The binder covered a patch of a pentapeptide repeat-containing protein from Wenxinia where helices presented a leucine-rich surface bordered by arginines, next to a polar loop. The binder itself was a helical minibinder of 73 residues. Every structure and binding effect described here came from computation, with nothing measured at the bench.

Target sequence: MTLPDLTPDCTRCDALCCSLLAFDEGEMFAFDKPAGQGCRHLCGTRCTVHDRLAEEGMHGCVRFDCQGAGQRLMQGLFAGQSWRDGPQVAERIASAFRDVRAVHAALDLLVLAGRLPLSAPAEADRRRLLSSLSADPADEAALAALATRAPEAHRFLRSLAGEVARGGAGR

Starting binder: MSKKLYEMLNLPSSVKLELYSRLEDASRESDLPIEDIIEEYADEVKEEIKELKKYSKEEVKEVLNEIYDRYIN

This is the structural model for those sequences.
Amino acid sequence: MTLPDLTPDCTRCDALCCSLLAFDEGEMFAFDKPAGQGCRHLCGTRCTVHDRLAEEGMHGCVRFDCQGAGQRLMQGLFAGQSWRDGPQVAERIASAFRDVRAVHAALDLLVLAGRLPLSAPAEADRRRLLSSLSADPADEAALAALATRAPEAHRFLRSLAGEVARGGAGR
Amino acid sequence: MSKKLYEMLNLPSSVKLELYSRLEDASRESDLPIEDIIEEYADEVKEEIKELKKYSKEEVKEVLNEIYDRYIN
């Protein structure tokens, strides 16, 4: 069992956040963009304003972190494919992107929780969840099924907060 | 370009999880936009959590936004 890479590596991604995400013009984005359409600032696989996103009014892009979902998909289930290949492929990638992001957010949370002095039962539960959510799904359906388990990490953290409060606030 | 503020701050994991817990509870229990929730909570957590006192309200809001984006949204 190996924890997936939770750090974005855009050099191994196909600009998924620049294409798959919708922009709503306002405080977070300078213009409207429908989901699945390449951004006006996208050239090839590179954002031409990446080093000045805030100046361009693209605060949503400054804040966005796929937590490694982009490269995982483009190096794995969708290797050799692109959101540019057609709307059906783009929708499949978009759906998988949401699923991987849910799994990676849950994994990142479990990693953070591991830095606490957890009780032995809580640590065992954390490691069980971490192992389960670190699975490498063989196809899109298996990925979707795995993503439905991401809420288990949030439930674990809610139960953990209650235990910490009962066990002593000064720890 | 530069690392996100959340990653640059050397906050204890217990503080990060406390902030996560407050945001998760509030976002689950409220229909308010997350921006309004964060605005209200930034002052509160800054006063209650000693590790945050040395940061500006805007810096605390940035940390809260990043925690929301990373773990909740």
């Amino acid at each position: 069992m190996t924890l997936p890479d939770l750090t974005p590596d855009c050099t191994r991604c196909d600009a998924l956040c620049c294409s798959l995400l919708a922009f709503d013009e306002g405080e977070m984005f300078a213009f409207d963009k429908p989901a699945g359409q390449g951004c006006r600032h996208l050239c090839g696989t590179r954002c031409t304003v990446h080093d000045r996103l805030a100046e361009e009014g693209m605060h949503g892009c400054v804040r966005f972190d796929c937590q490694g979902a982009g490269q995982r998909l483009m190096q794995g289930l969708f290797a050799g494919q692109s959101w540019r290949d057609g709307p059906q492929v783009a929708e499949r990638i978009a759906s998988a992107f949401r699923d991987v992001r849910a799994v990676h957010a849950a994994l990142d949370l479990l990693v953070l929780a591991g830095r606490l002095p957890l009780s032995a039962p809580a640590e065992a539960d954390r490691r069980r969840l971490l192992s389960s959510l670190s699975a490498d799904p063989a196809d899109e359906a298996a990925l979707a099924a795995l993503a439905t388990r991401a809420p288990e990490a949030h439930r674990f953290l809610r139960s953990l907060a209650g235990e910490v409060a009962r066990g002593g606030a000064g720890r | 370009m530069s690392k996100k503020l959340y990653e640059m701050l050397n906050l204890p994991s217990s503080v990060k999880l406390e902030l996560y817990s407050r945001l998760e509870d509030a976002s689950r229990e409220s229909d308010l936009p997350i921006e309004d929730i964060i605005e209200e909570y930034a002052d509160e957590v800054k006063e209650e959590i000693k590790e945050l006192k040395k940061y500006s309200k805007e810096e605390v809001k940035e940390v809260l936004n990043e925690i929301y984006d990373r773990y909740i949204n």

In the starting model, the binder's first helix laid Leu17 against target Leu112, Ala113 and Leu116, and Tyr20 against Leu109, His154 and Leu157, while its Glu24 paired with target Arg158. From the third helix, Arg70 formed salt bridges with target Asp65 and Asp108, and Tyr71 rested on Asp108, Leu109 and Leu112. Each variant was made from the best design so far, its parent, and compared with it.

The first variant combined the binder mutations p.Tyr20His and p.Tyr71Arg, and predicted affinity fell sharply. No reliable pose emerged, so there were no new contacts to inspect. Both tyrosines had leaned on target leucines, Leu109 among them, and a smaller polar ring and a charged side chain were probably poor replacements on so greasy a surface.

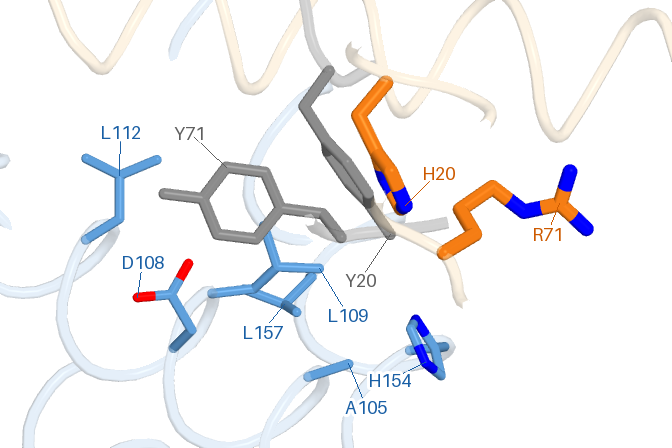
Positions of p.Tyr20His and p.Tyr71Arg by target Leu109, Leu112 and His154, with old side chains gray, new ones orange and target residues blue. Dashes in these pictures mark polar contacts in a single prediction; some don't hold up in repeat predictions, and the text doesn't count them.

With p.Ser13Ala and p.Arg70Asn, computed binding went up a great deal, and this variant became the parent. Ala13 kept the serine's contact with target Arg115 and added Leu112. Asn70 gave up the arginine's salt bridges, instead hydrogen bonding to the backbone of target Arg63 and Asp65 and to Arg101. A short, neutral amide can both donate and accept hydrogen bonds, which may have suited this mixture of charges and exposed backbone.

The whole pose shifted too. Binder Leu17 now lay on target Leu157, Leu160 and Ala161, although Tyr20 lost Leu157. Binder Glu62 gained a salt bridge to target Arg63, Asp69 a backbone hydrogen bond to Arg101, and Tyr71 a hydrogen bond to Gln67. Neither mutation could be credited alone.

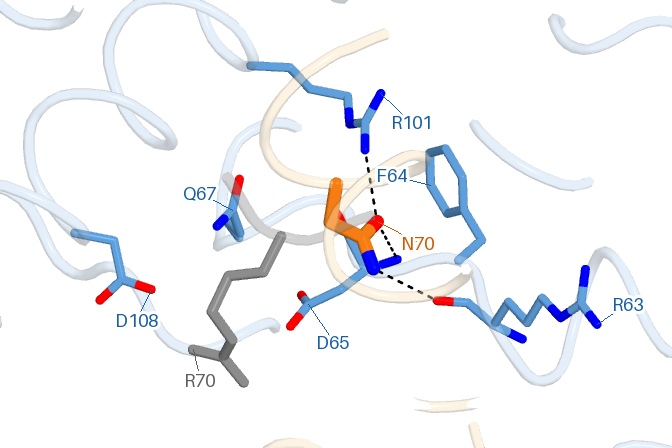
The p.Arg70Asn site, with target Arg63, Asp65, Arg101 and Asp108.

Next came p.Met8Leu and p.Glu24Asp, which lowered predicted affinity. Binder residue 8, in a loop, had no stable contact in either form, and the shorter Asp24 still paired with target Arg158. Binder Asp69 lost its hydrogen bond to target Arg101, but the mutated sites themselves offered no clear explanation.

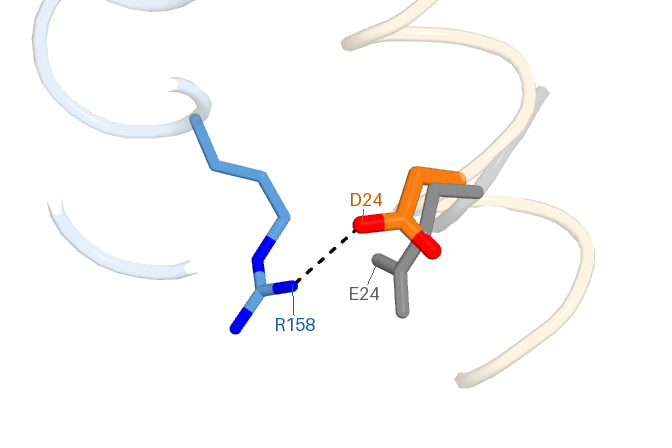
The p.Glu24Asp site, opposite target Arg158.

Combining p.Met1Glu, p.Lys16Asp, p.Ser21Phe and p.Asn70Tyr sent computed binding far down, with no dependable pose. The first three binder positions had only grazed the target, whereas Asn70 had been hydrogen bonded to its loop and Arg101. A bulky tyrosine would struggle to reproduce those bonds, making it a plausible culprit, though an unproven one.

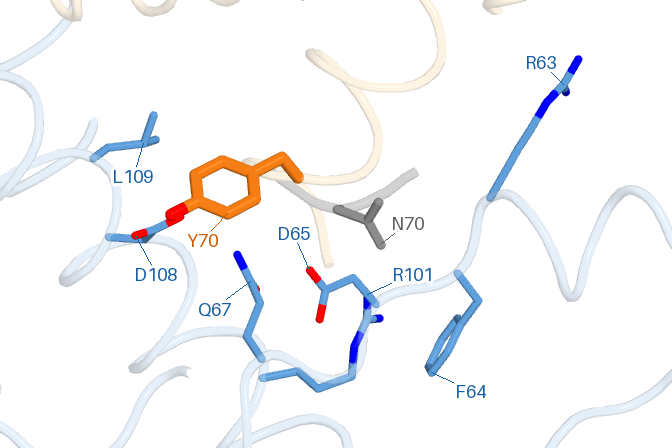
The p.Asn70Tyr mutation laid onto the parent's pose, near target Arg63, Asp65 and Arg101.

For p.Ala13Leu, p.Leu17Lys, p.Glu62Asp and p.Tyr71Val together, predicted affinity dropped steeply, and the binder could not be placed with confidence. Lys17 would have put a charge against target Leu157, Leu160 and Ala161, while Val71 could not supply the tyrosine's hydrogen bonds to target Gln67 and Asp108. Either might have been costly, as might the added bulk at 13 or the shorter acid at 62.

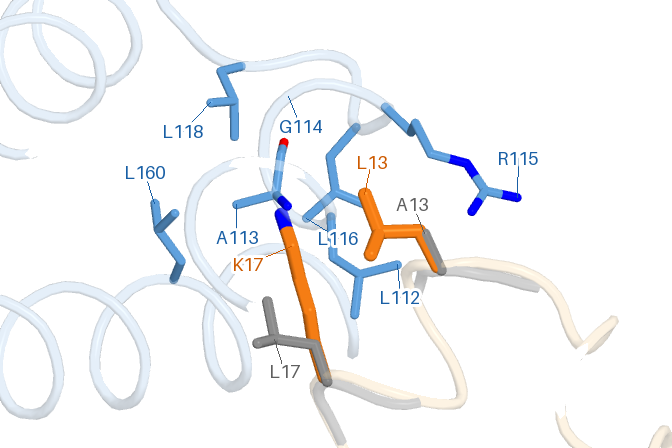
The p.Leu17Lys and p.Ala13Leu mutations laid onto the parent's pose, with target Leu112, Arg115, Leu116 and Leu160.

The set p.Ala13Gly, p.Leu17Phe, p.Glu62Gln and p.Asn70Ala brought a large fall in computed binding and left the pose uncertain. Phe17 stayed hydrophobic but changed shape, Gln62 lacked the charge that had paired with target Arg63, and Ala70 had no amide to offer the target loop. Gly13 also removed a packing methyl group, so the blame could not be apportioned.

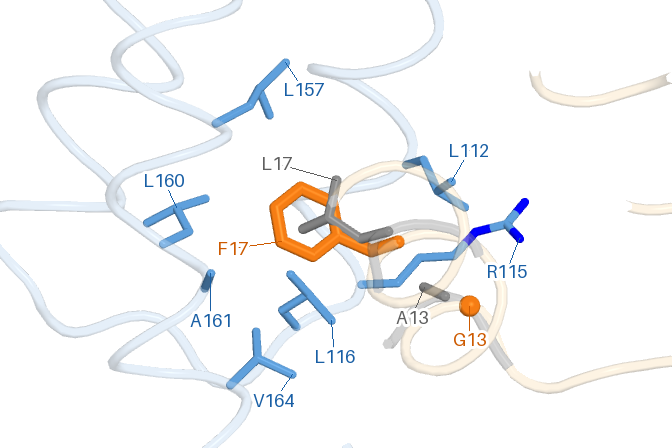
The p.Leu17Phe and p.Ala13Gly sites, with target Leu112, Arg115, Leu157 and Leu160.

When p.Ala13Gly was paired with p.Asn70Gln, predicted affinity fell heavily. Gly13 lost target Arg115 and only brushed Leu112, and glycine also tends to weaken helices. Gln70 kept the backbone bond to target Asp65 and reached Gln67, but lost Arg63 and Arg101. Binder Asp69 and Tyr71 lost their hydrogen bonds to target Arg101 and Gln67, respectively, suggesting that the amide's reach mattered as well as its chemistry.

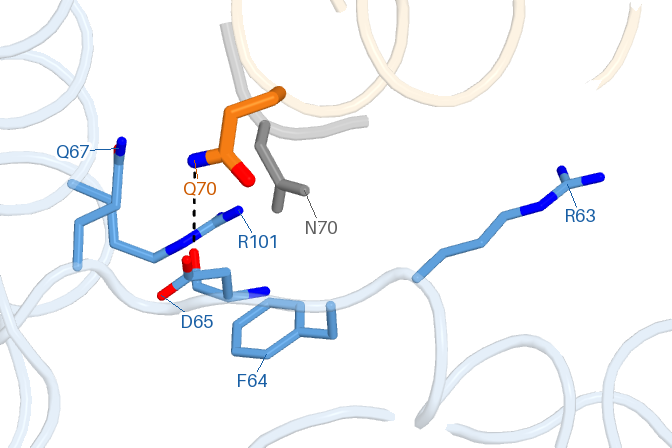
The p.Asn70Gln site, with target Arg63, Asp65, Gln67 and Arg101.

After p.Ser14Thr and p.Asp69Ser, computed binding went down markedly. Thr14 actually sat more closely against target Leu116 and Val164 than the serine had, and Ser69 kept the backbone bond to target Arg101. However, binder Lys16 came near the like charge of target Arg115, and an acid had been removed from an arginine-rich neighborhood. Electrostatics may have contributed, but the contacts hardly explained so large a loss.

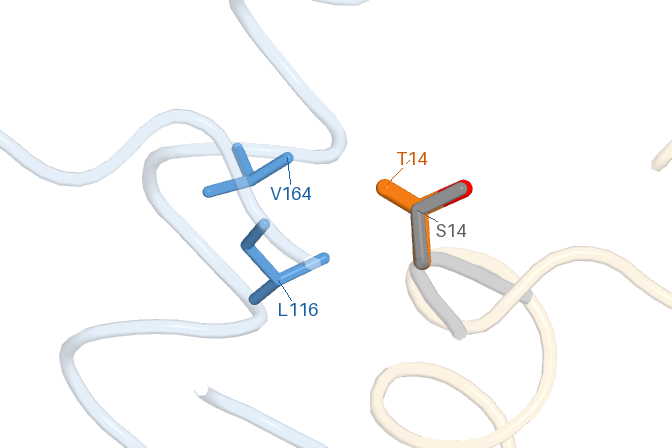
The p.Ser14Thr site, beside target Leu116 and Val164.

The mutations p.Ala13Ser and p.Tyr20Phe cut predicted affinity substantially. Ser13 still touched target Leu112 and Arg115, though with a more polar side chain than alanine. Phe20 stayed on target Leu109 and His154 and added Leu157, but without a hydroxyl it lost the hydrogen bond to His154. The extra packing apparently did not offset that loss, the polarity at 13, or both.

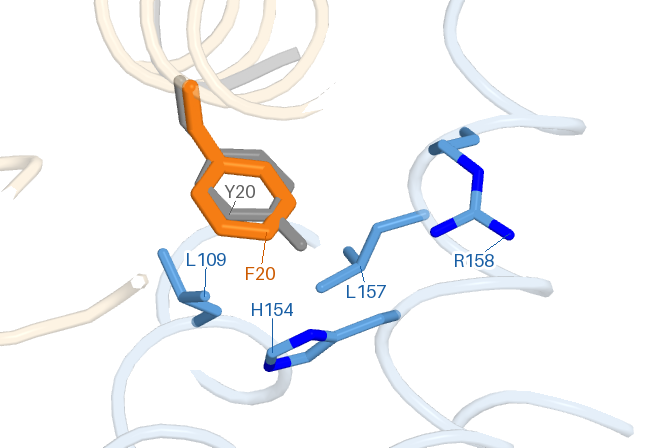
The p.Tyr20Phe site, among target Leu109, His154, Leu157 and Arg158.

A variant carrying p.Met8Leu, p.Tyr20Trp, p.Tyr41Lys and p.Glu66Tyr raised predicted affinity and took over as the parent, with all four mutations retained. Trp20 also lacked the bond to target His154, but its broad indole spanned Leu109, His154, Leu157 and Arg158, perhaps covering enough surface to compensate. Tyr66 stayed against target Arg63 and added a hydrogen bond to Asp65. Binder residues 8 and 41 made no lasting contact before or after, so the new aromatics were the likelier contributors.

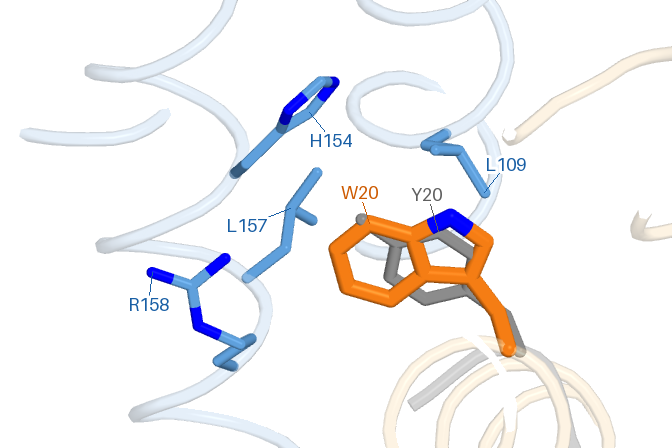
The p.Tyr20Trp site, among target Leu109, His154, Leu157 and Arg158.

Computed binding under p.Trp20Tyr and p.Ser21Ala went down. The restored tyrosine recovered its hydrogen bond to target His154 but gave up Leu157 and Arg158, and binder Ser2 slipped off target Asp65. Ala21, like the serine, only skimmed target Arg158 and Ala161. This supported the value of tryptophan's wider footprint, without quite isolating it.

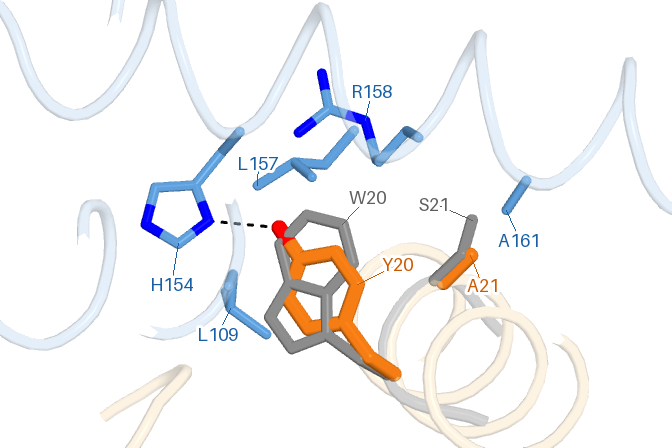
The p.Trp20Tyr and p.Ser21Ala sites, with target His154, Leu157, Arg158 and Ala161.

Introducing p.Leu17Asn, p.Arg28Ala, p.Lys50His and p.Tyr71Lys made predicted affinity plunge, and no trustworthy pose remained. Binder Lys50 had made no regular contact, and removing Arg28 should have eased repulsion from target Arg158. Suspicion therefore fell on Asn17, a polar group facing target leucines, and Lys71, which discarded a ring that had rested on target Gln67, Ala105, Asp108 and Leu109.

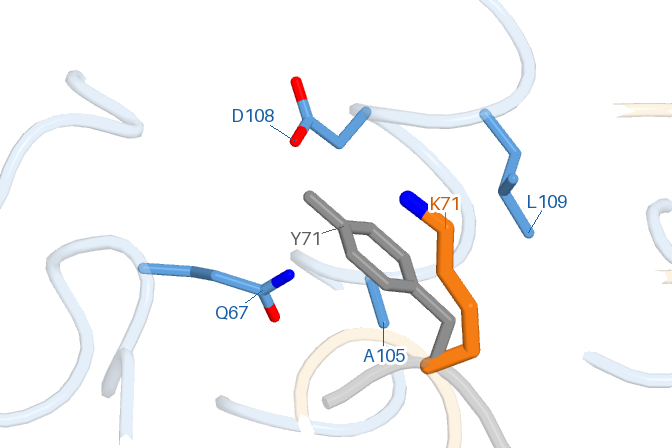
The p.Tyr71Lys mutation laid onto the parent's pose, with target Gln67, Ala105, Asp108 and Leu109.

With p.Tyr6Phe and p.Ser21Pro, predicted affinity fell. Phe6 kept target Leu112 but lost Arg115, and the binder's neighboring Ser2, Lys4 and Leu5 also shed contacts. Pro21 pressed on target Arg158, while binder Leu17 picked up Leu112, Ala113 and Leu116. Proline cannot donate a backbone hydrogen bond, so a disturbed first helix might have accounted for the rearrangement, though the missing hydroxyl could also have mattered.

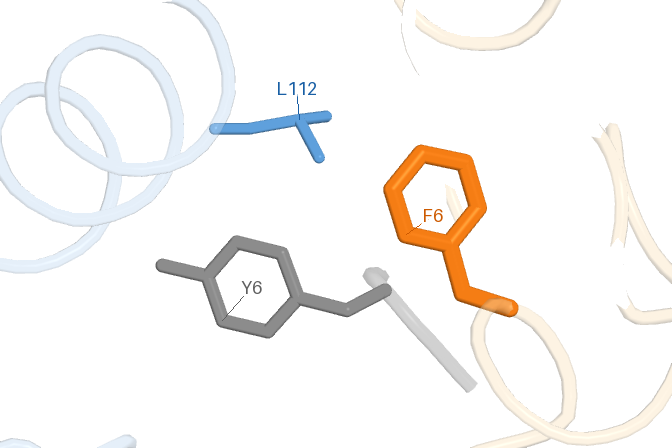
The p.Tyr6Phe site by target Leu112, with the parent laid onto the variant's pose.

The pair p.Glu18Gln and p.Lys50Gly left computed binding essentially level, and the parent was kept. Where glutamate had grazed target Ala161 and Ala165, Gln18 settled onto Val164 and Ala165. Binder residue 50 still had no steady partner. Binder Asn70 gained target Phe64 while Ser2 and Lys4 lost Asp65, and these changes may have canceled out.

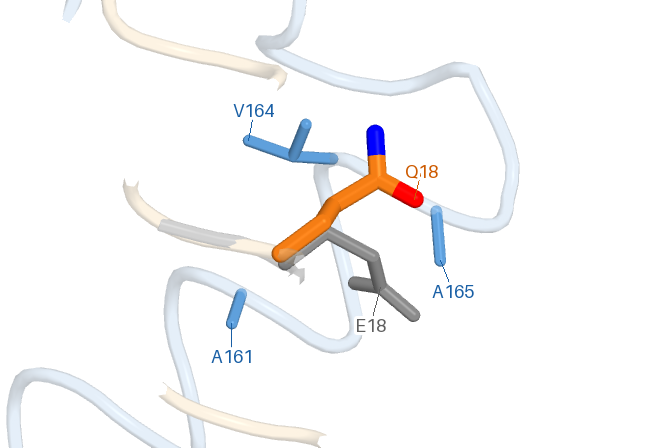
The p.Glu18Gln site, near target Ala161, Val164 and Ala165.

Together, p.Lys3Glu, p.Lys4Phe, p.Asp25Glu and p.Glu51Arg drove computed binding far down, leaving no credible pose. Binder Lys4 had formed a salt bridge with target Asp65 and a hydrogen bond to the backbone of target Leu6, and a phenylalanine side chain could supply neither. Glu3 might also have been repelled by Asp65. Binder Asp25 had paired with target Arg158, while Glu51 had no stable contact.

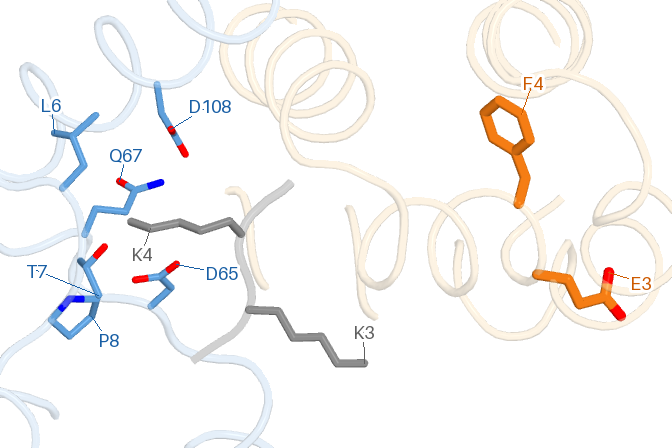
The p.Lys4Phe and p.Lys3Glu mutations laid onto the parent's pose, with target Leu6, Asp65 and Gln67.

For p.Lys3Arg, p.Lys4Ala, p.Ala13Ser and p.Ser14Glu, predicted affinity declined steeply. Neither Arg3 nor Ala4 held the target, binder Ser2 and Leu5 came away as well, and binder Asp69 stopped packing on target Arg63. Ser13 kept target Leu112 but lost Arg115, while Glu14 remained at the fringe of Leu116 and Val164. A loosened N-terminal segment and a less hydrophobic helix face both seemed reasonable explanations.

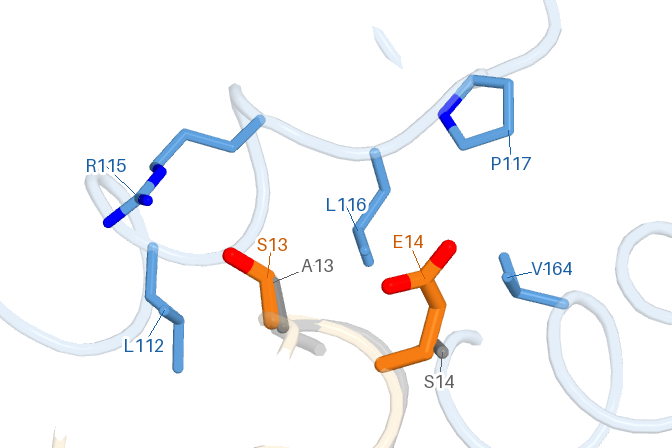
The p.Ala13Ser and p.Ser14Glu sites, with target Leu112, Arg115, Leu116 and Val164.

Computed binding with p.Asp25Glu and p.Glu51Leu stayed about where it was, so the parent stood. Glu25 lost the salt bridge to target Arg158, and binder residue 51 found no stable partner either way. Binder Ser2 and Lys4 again let go of target Asp65. These contacts looked dispensable, perhaps because exposed salt bridges compete with water, and the result suggested that p.Asp25Glu had not driven the earlier fall.

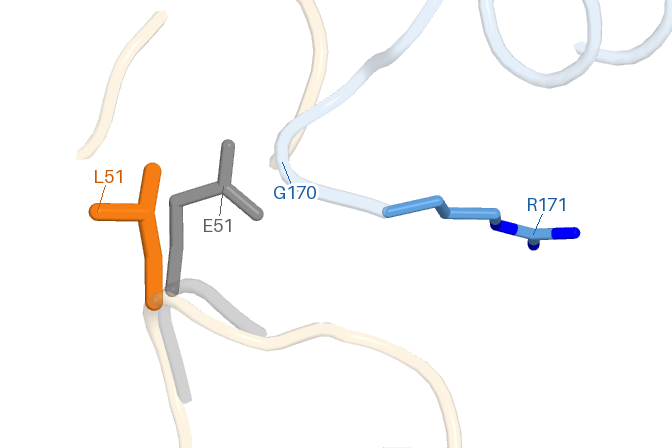
The p.Glu51Leu site, shown with target Gly170 and Arg171.

The combination of p.Leu17Ala and p.Arg28Glu reduced predicted affinity severely. Glu28 turned a like-charge encounter with target Arg158 into a salt bridge, and binder Tyr66 gained packing on Asp65. But Ala17 only brushed target Leu112, Leu116 and Leu157, where leucine had sat firmly on Leu157, Leu160 and Ala161, and binder Ser2 and Lys4 lost contacts too. The added ion pair seemingly could not pay for the missing hydrophobic bulk.

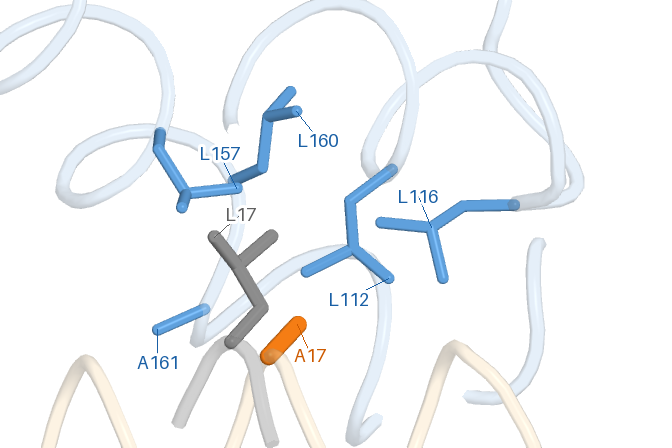
The p.Leu17Ala site, among target Leu112, Leu116, Leu157, Leu160 and Ala161.

The best design overall thus carried p.Ser13Ala and p.Arg70Asn, together with p.Met8Leu, p.Tyr20Trp, p.Tyr41Lys and p.Glu66Tyr. Its computed binding was far above that of the start, and its interface was modelled with confidence.

Final binder: MSKKLYELLNLPASVKLELWSRLEDASRESDLPIEDIIEEKADEVKEEIKELKKYSKEEVKEVLNYIYDNYIN

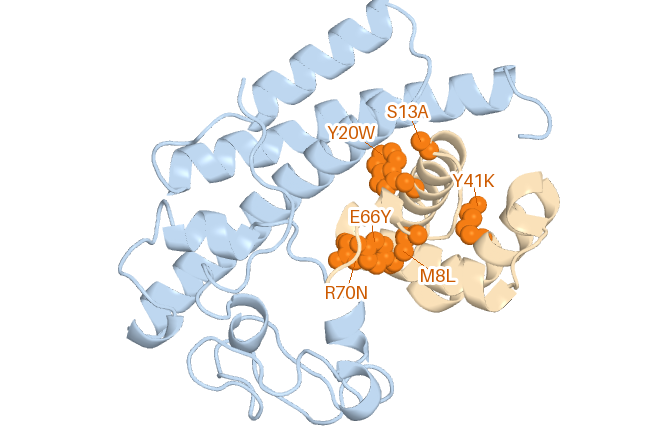
The final complex, with the target pale blue, the binder pale orange and side chains that differ from the start as orange spheres.

The predictions favored a hydrophobic first helix with closely matched side chains: a small alanine at binder position 13 against target Leu112 and Arg115, leucine at 17 on Leu157, Leu160 and Ala161, and a broad tryptophan at 20 across Leu109, His154, Leu157 and Arg158. On the third helix they favored precise hydrogen bonding, with asparagine at 70 engaging the target's loop backbone and Arg101, and tyrosine at 71 bonding to Gln67 and Asp108 while covering Leu109. Tyrosine at 66 and aspartate at 69, both by target Arg63, supported that end. Binder Glu24 met target Arg158, and binder Lys4 and Tyr6 extended the interface to target Leu6 and Leu112.

Since mutations always came in groups, these preferences remained inferences. The predictions argued against polar, charged or undersized residues at binder position 17, glycine or serine at 13, proline within the first helix, and replacing Asn70 or Tyr71. They were more forgiving at 18, 25, 50 and 51, and gave no reason to trade packing on the target's leucines for another salt bridge at the rim.